Q: The target is a bacterial tRNA nucleotidyltransferase: MIASDVVAFYDRCEATGIWIDGGWSVDALLGEETRPHADLDIAIETRHLPVLHQLLEADGYALVPRDDTTDWNFVLGDTHGRRIDIHAFVFNETGAGILGPPENNHAYPPGSLTGRGKILNREVRCIAPEHLVRFHIGYEPRETDRHDVKLLCERFNIPPPAEYL

The starting minibinder is: NEEFRRRREELEREFEERVEKIRREFLSNMRGALEDLREVIKSGSADEEKRKRLIEYLIGLQAFYLYRVMFRYKRLMRELAEAEEEERRQ

A model of the two together, with the target as the first chain:
């Protein structure tokens, strides 16, 4: 997917509201496309997901079967090779965005869904910089992870995590 | 025909089992959230924001349950259509 695809998709989803996540959230916070991105990660409130599903089905998107598909995290793809990785959540009383059953303890931390960035000339909601850096922890860093964390830490004056030193 | 009928019954049973599991999870989570709300009300706390967030969370849990059932139903319909198409080719 390229930046113009992301802007078109974000505008399409205005009625449901979304947050840009993943690699495009990095580039949105930096204000430029810093590397190629295969897909687009988004977060959406579950209460709006039926409308989003309906809009995307009308545009030719369908479920892409994957071994890790769940009712709240799944991939929709169109006939042009565009892929949207959907993360559906529910805000709880602390402001956390709960991903899936509450007992799984998977969540967007409180305050993480407060980022504001830009893709081309379009302002977008995304992941807050400090939280986005933290989302890169807990696994062996890949080259794209090192790229993303370095740029975020430099731009936003965030101390790099130990795994990235 | 017999193979299709068996496949249909299997898919419908799997759907019913999954929805029943989702229902039990929903009722358990709703009970917990309602107890939290009751405690805020009983405490006499004027914390309006916490009460509003708990109510919105209850609404969100409801939407989560409904969406999960809808997702499973759509999957069942797709699987039944695929099985019916396969039978027609035979």
């Amino acid at each position: 997917m390229i930046a113009s695809d992301v802007v078109a998709f974000y505008d399409r989803c205005e009625a449901t509201g979304i947050w840009i996540d993943g690699g495009w959230s990095v580039d949105a916070l930096l204000g430029e496309e810093t590397r190629p991105h295969a897909d687009l990660d988004i977060a959406i409130e579950t209460r709006h997901l039926p409308v989003l599903h309906q809009l995307l089905e009308a545009d030719g998107y369908a479920l892409v079967p994957r071994d890790d598909t769940t009712d709240w995290n799944f991939v929709l793809g169109d006939t042009h090779g565009r892929r949207i990785d959907i993360h559906a959540f529910v805000f709880n009383e602390t402001g956390a965005g709960i991903l899936g059953p509450p007992e799984n303890n998977h969540a967007y931390p409180p305050g993480s869904l407060t980022g504001r960035g830009k893709i081309l000339n379009r302002e977008v909601r995304c992941i807050a910089p400090e939280h986005l850096v933290r989302f890169h922890i807990g696994y062996e860093p890949r080259e794209t992870d090192r790229h993303d964390v370095k740029l975020l830490c430099e731009r936003f004056n965030i101390p790099p995590p130990a795994e990235y030193l | 025909n017999e193979e299709f009928r068996r496949r249909r019954e299997e898919l419908e049973r799997e759907f019913e089992e999954r929805v029943e599991k989702i229902r039990r999870e929903f009722l358990s989570n709703m009970r917990g959230a309602l107890e939290d709300l009751r405690e805020v009300i009983k405490s006499g706390s004027a914390d309006e924001e916490k009460r509003k967030r708990l109510i919105e969370y209850l609404i969100g849990l409801q939407a989560f349950y409904l969406y999960r059932v809808m997702f499973r139903y759509k999957r069942l319909m797709r699987e039944l259509a695929e099985a019916e198409e396969e039978e027609r080719r035979q």

A: All structures and outcomes here are computed predictions, untested by experiment.

Q: The first mutant is L61H/Y67H, in the binder's second helix. L61 grazes target V90 and P102, while Y67 rests against target T46, L49, P50 and F74 and hydrogen-bonds to H53. What happens?

A: The pair is expected to reduce affinity sharply, so the starting design remains the template. No reliable pose emerges. Histidine may be too polar for these largely hydrophobic surroundings, though either mutation could be responsible.

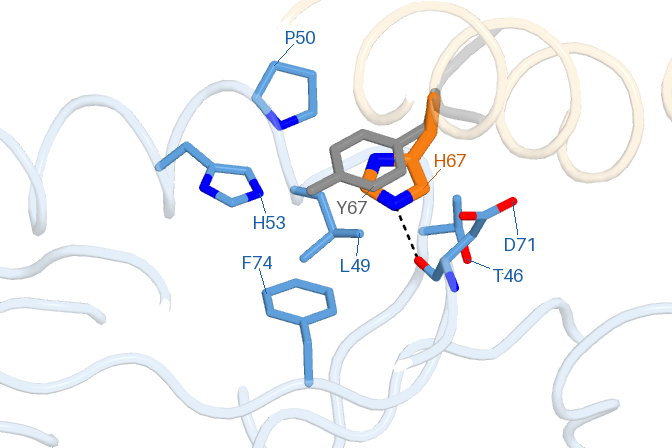
Y67H is shown with target T46, L49, P50, H53, D71 and F74, with the old side chain gray, the new one orange and target residues blue. In every panel, a dashed line is a polar contact in that particular model; only those that persist from model to model count as bonds in the text.

Q: What about L61F alone, replacing that light touch on target V90 and P102?

A: It is far inferior by the score, and the binder cannot be placed with confidence. Phenylalanine is still hydrophobic, which suggests that size or shape matters here.

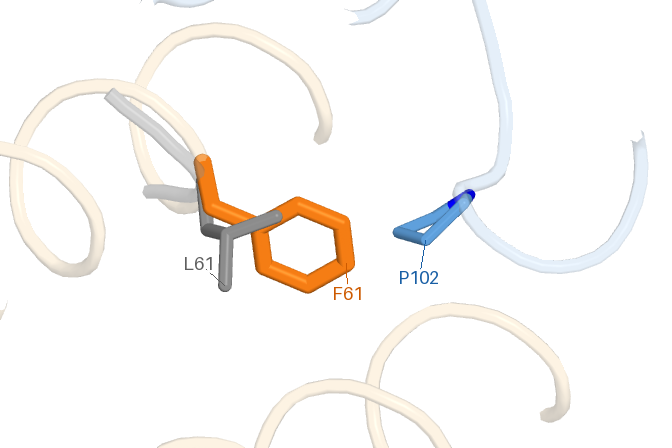
L61F is shown beside target P102.

Q: Y67F keeps the ring but removes the hydroxyl that bonds to target H53. How does it fare?

A: It is expected to enhance affinity greatly and becomes the template. F67 lies against target L49, P50 and F74, giving up T46 and the hydrogen bond, while binder R75 gains contact with target L63. Perhaps this hydrophobic patch accommodates the hydroxyl poorly, even with a bonding partner available.

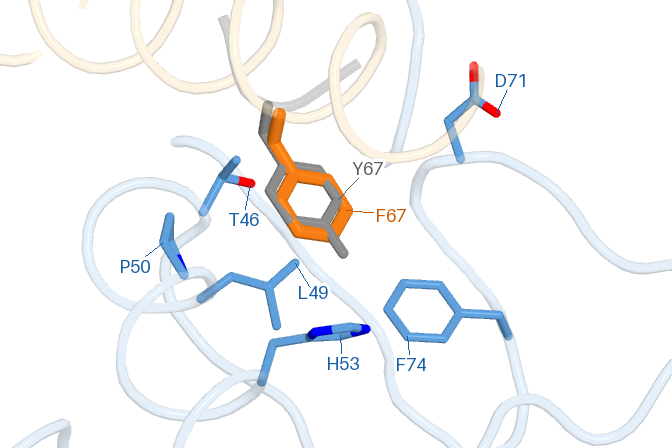
Y67F is shown among target T46, L49, P50, H53, D71 and F74.

Q: In the first helix, I22 only brushes target D71. What does I22E do?

A: It is expected to hurt badly, leaving no dependable pose. The new carboxylate may repel target D71, or losing isoleucine may loosen the binder's own helix packing.

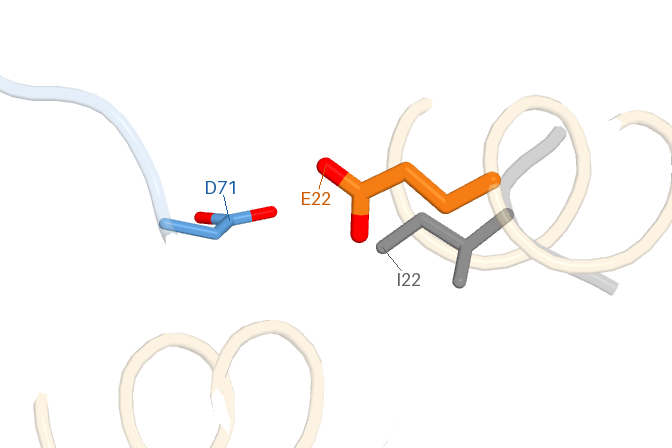
I22E is overlaid on the earlier design's pose near target D71.

Q: R53N/K74E changes two second-helix residues: R53 leans on target E93, and K74 forms a salt bridge with target E57. What is the result?

A: Affinity is expected to fall steeply, and the binding mode becomes uncertain. A glutamate facing target E57 would plausibly turn attraction into repulsion, but R53N may also contribute.

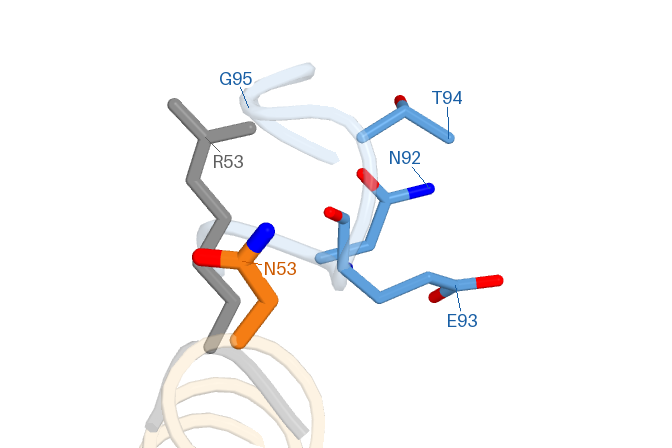
R53N is overlaid on the earlier pose beside target N92, E93, T94 and G95.

Q: The second helix's F71 touches target L63, T69, D71 and F74. How does F71M compare?

A: By the score, it is far inferior. M71 trades all those partners for target H53, which binder F67 now touches too. Binder E56 loses its salt bridge to target R47, binder F64 its contact with target P101, and binder R72 its packing against target D71. The flat ring probably seats the helix in a way that flexible methionine cannot.

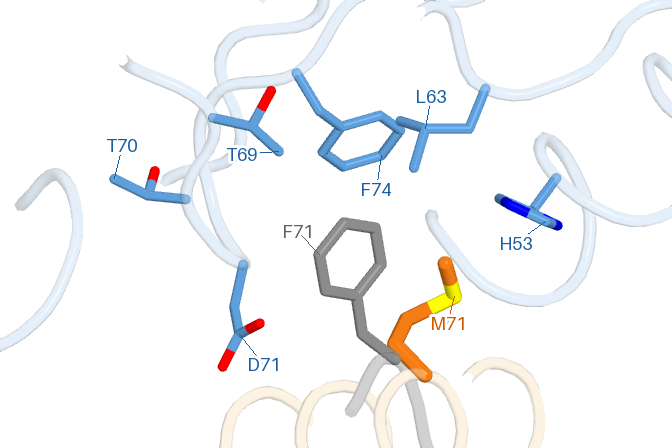
F71M is shown with target H53, L63, T69, T70, D71 and F74.

Q: Its neighbor R72 lies against target D71 and forms a salt bridge with it. What about R72Q?

A: Predicted affinity is essentially unchanged, and the template stays. Q72 hydrogen-bonds to target D71, and binder F71 picks up target T70. The links from binder E56 to target R47 and binder R75 to target L63 disappear. A neutral hydrogen bond seems able to replace the charge pair.

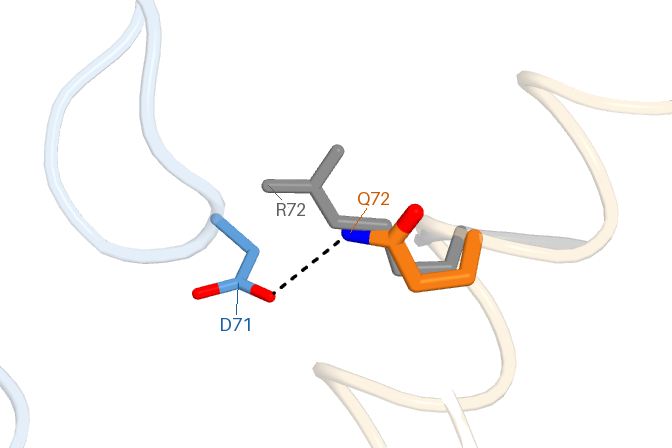
R72Q is shown next to target D71.

Q: And R72H, at that same contact with target D71?

A: It is about level by the score, so arginine is retained. H72 touches and hydrogen-bonds to target D71, while binder R53 gains a hydrogen bond to the backbone of target T94. Position 72 apparently accepts various polar side chains.

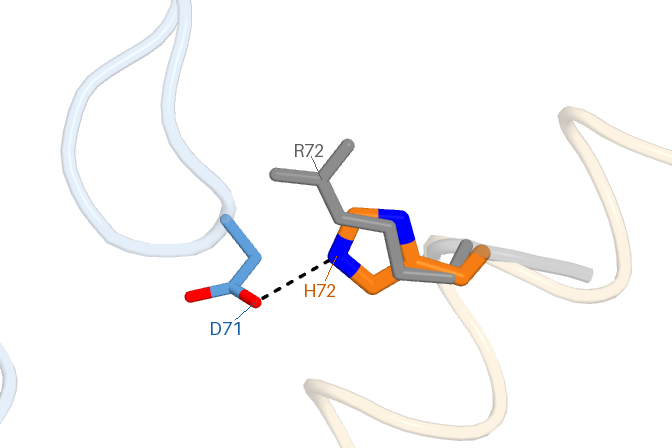
R72H is shown next to target D71.

Q: In the second helix, A63 touches target T46 and R47, and F67 sits on target L49, P50 and F74. What comes of A63D/F67W?

A: This mutant is expected to help and becomes the template. W67 keeps those partners, adds target T46 and H53, and hydrogen-bonds to the backbone of target D71. D63 touches only target R47. Binder K74 gains target H53, while binder E56 loses its bridge to target R47 and binder R72 its packing against target D71. The indole plausibly covers more of the patch while offering an NH to the backbone, but its effect cannot be separated from that of A63D.

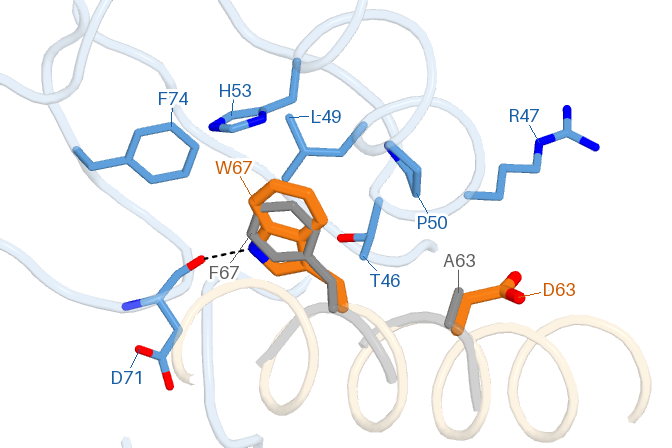
A63D/F67W is shown with target T46, R47, L49, P50, H53, D71 and F74.

Q: E82, late in the second helix, has no lasting contact with the target. Does E82M matter?

A: It is expected to make little difference and is not kept. Methionine finds no steady partner either, probably because the position lies outside the interface.

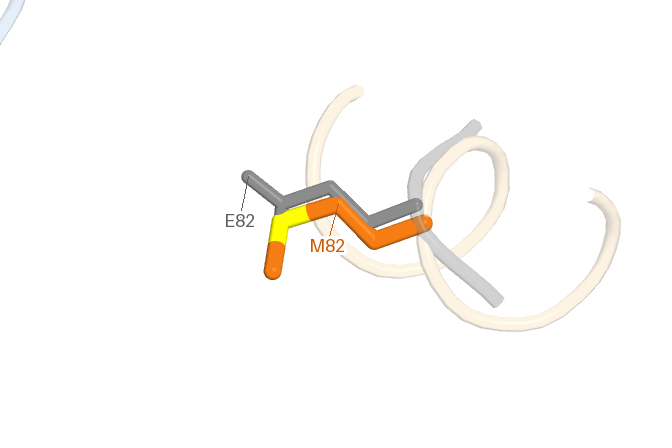
E82M is shown with no target residue close enough to draw.

Q: On the first helix, E25 sits near the like-charged target E103, and N29 touches target P102. How does E25R/N29F do?

A: It is expected to reduce affinity greatly, and no trustworthy pose is found. Charge alone would seem to favor arginine, so the contacts don't explain this. Phenylalanine might crowd the target around P102, but neither mutation appears alone.

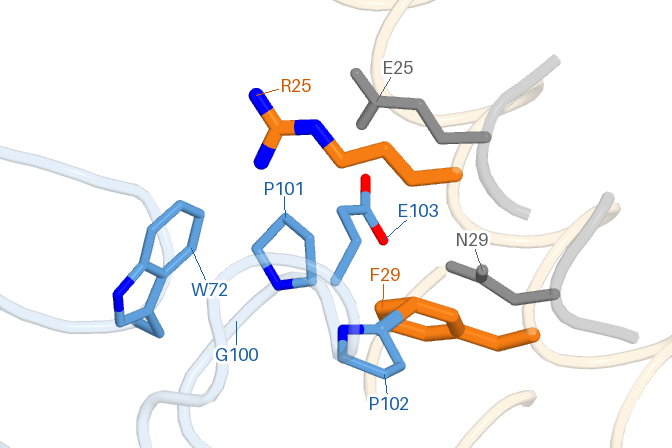
E25R/N29F is shown with target W72, G100, P101, P102 and E103.

Q: In the second helix, Y57 rests on target V90 and N92, and F64 on target T46, W72, G100 and P101. What about Y57R/F64L?

A: It is inferior by the score. R57 exchanges its packing for a salt bridge with target E93, and L64 retains only target G100. Binder L61 settles against target P102, while binder L54 loses contact with target E93 and binder D36 no longer sits near that like charge. The improved electrostatics probably cannot repay the loss of two aromatic surfaces.

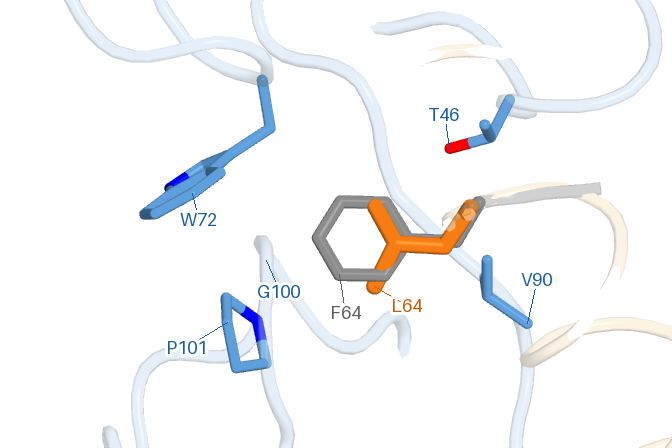
F64L is shown with target T46, W72, V90, G100 and P101.

Q: R53Y/F71Y introduces two tyrosines. In the template, R53 touches target E93, and F71 touches target L63, D71 and F74. What is predicted?

A: The pair is expected to hurt severely, with no convincing placement on the target. A hydroxyl at binder position 71 may fit poorly among these neighbors, although R53Y could equally be the cause.

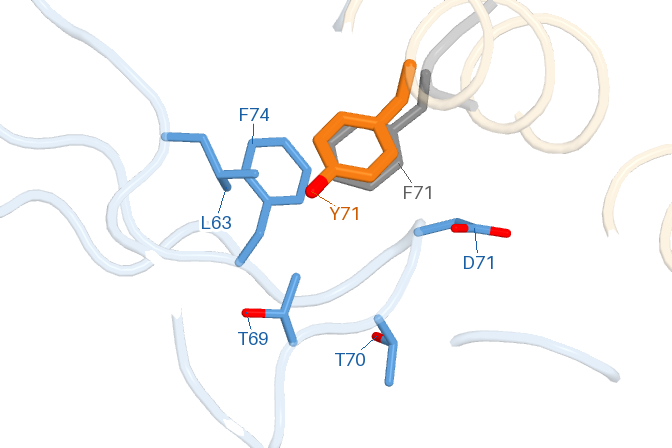
F71Y is overlaid on the earlier pose with target L63, T69, T70, D71 and F74.

Q: G32, in the first helix, has no consistent target partner. What does G32K change?

A: Expected affinity stays about the same, and glycine remains. The lysine makes no stable contact either, so its charge presumably has little bearing on the interface.

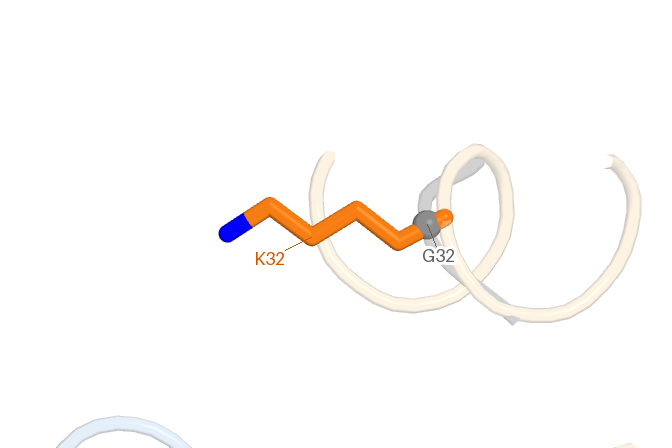
G32K is shown with no target residue within drawing range.

Q: Second-helix L54 touches target E93, and W67 spans the patch around target P50 and F74. How does L54Y/W67N fare?

A: It is far inferior by the score, and its pose is unresolved. Small, polar asparagine is unlikely to replace the indole's broad surface, though L54Y may add to the loss.

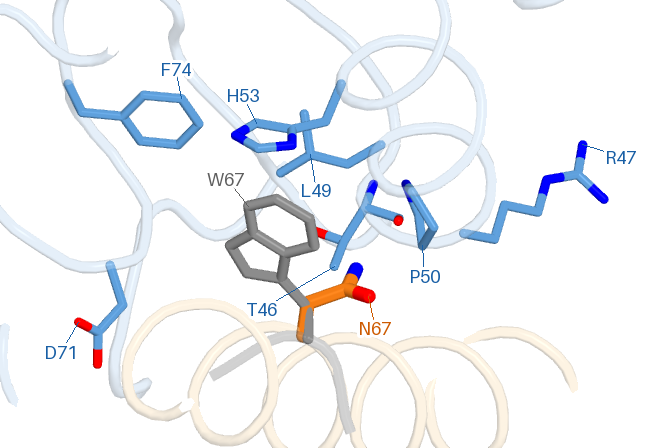
W67N is overlaid on the earlier pose with target T46, R47, L49, P50, H53, D71 and F74.

Q: What of L61I/D63S, where L61 skims target V90 and P102 and D63 meets target R47?

A: A large reduction in affinity is expected, with no reliable pose. Every mutant replacing binder L61 shares this result, hinting that leucine's shape matters despite its slight contact. Here, losing the negative charge beside target R47 may also count.

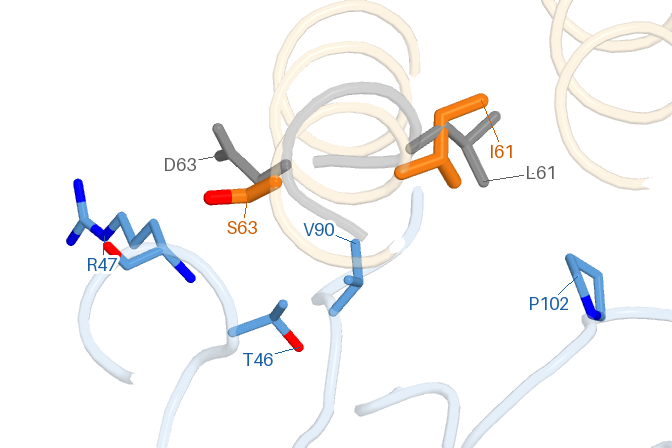
L61I/D63S is overlaid on the earlier pose with target T46, R47, V90 and P102.

Q: W67Y/K74N restores the original tyrosine. W67 covers its patch and bonds to the backbone of target D71, while K74 touches target H53 and pairs with target E57. What happens?

A: This is expected to hurt greatly. Y67 touches target T46, L49, H53 and F74 and hydrogen-bonds to H53, but loses P50 and the backbone bond. N74 has no steady partner. The poorer ring fit and the missing salt bridge may both contribute.

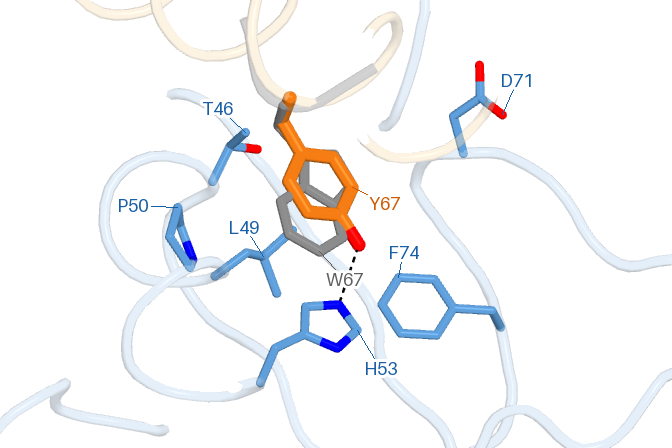
W67Y is shown with target T46, L49, P50, H53, D71 and F74.

Q: Which design is best overall?

A: The template carrying A63D/Y67W relative to the start, reached by way of Y67F. It is far superior to the starting design by the score, and its interface is confidently predicted.

Its sequence is: NEEFRRRREELEREFEERVEKIRREFLSNMRGALEDLREVIKSGSADEEKRKRLIEYLIGLQDFYLWRVMFRYKRLMRELAEAEEEERRQ

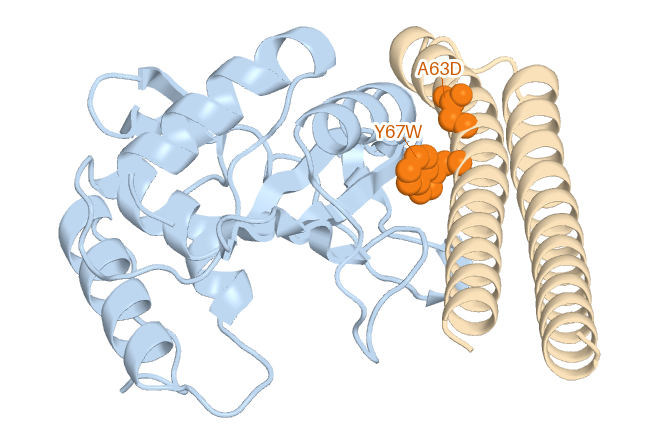
The final complex is shown with the target pale blue, the binder pale orange and the side chains that differ from the start as orange spheres.

Q: What does this target want from a binder?

A: The predictions favor an aromatic face on the binder's second helix: F64 against target W72, G100 and P101, tryptophan or phenylalanine at 67 against target L49, P50 and F74, and F71 against target L63 and F74. Around it, they favor binder Y57 on target V90, binder K74 opposite target E57, and a hydrogen-bond donor at 72 for target D71. Binder D63 is compatible with target R47. The evidence for binder positions 57, 63, 64 and 74 comes only from paired mutations.

They also favor keeping the binder's L61 and I22, however lightly these touch the target, while its positions 32 and 82 look tolerant. They argue against tyrosine or smaller polar residues at 67, aliphatic replacements for the interface rings, and new negative charges facing target D71 or E57.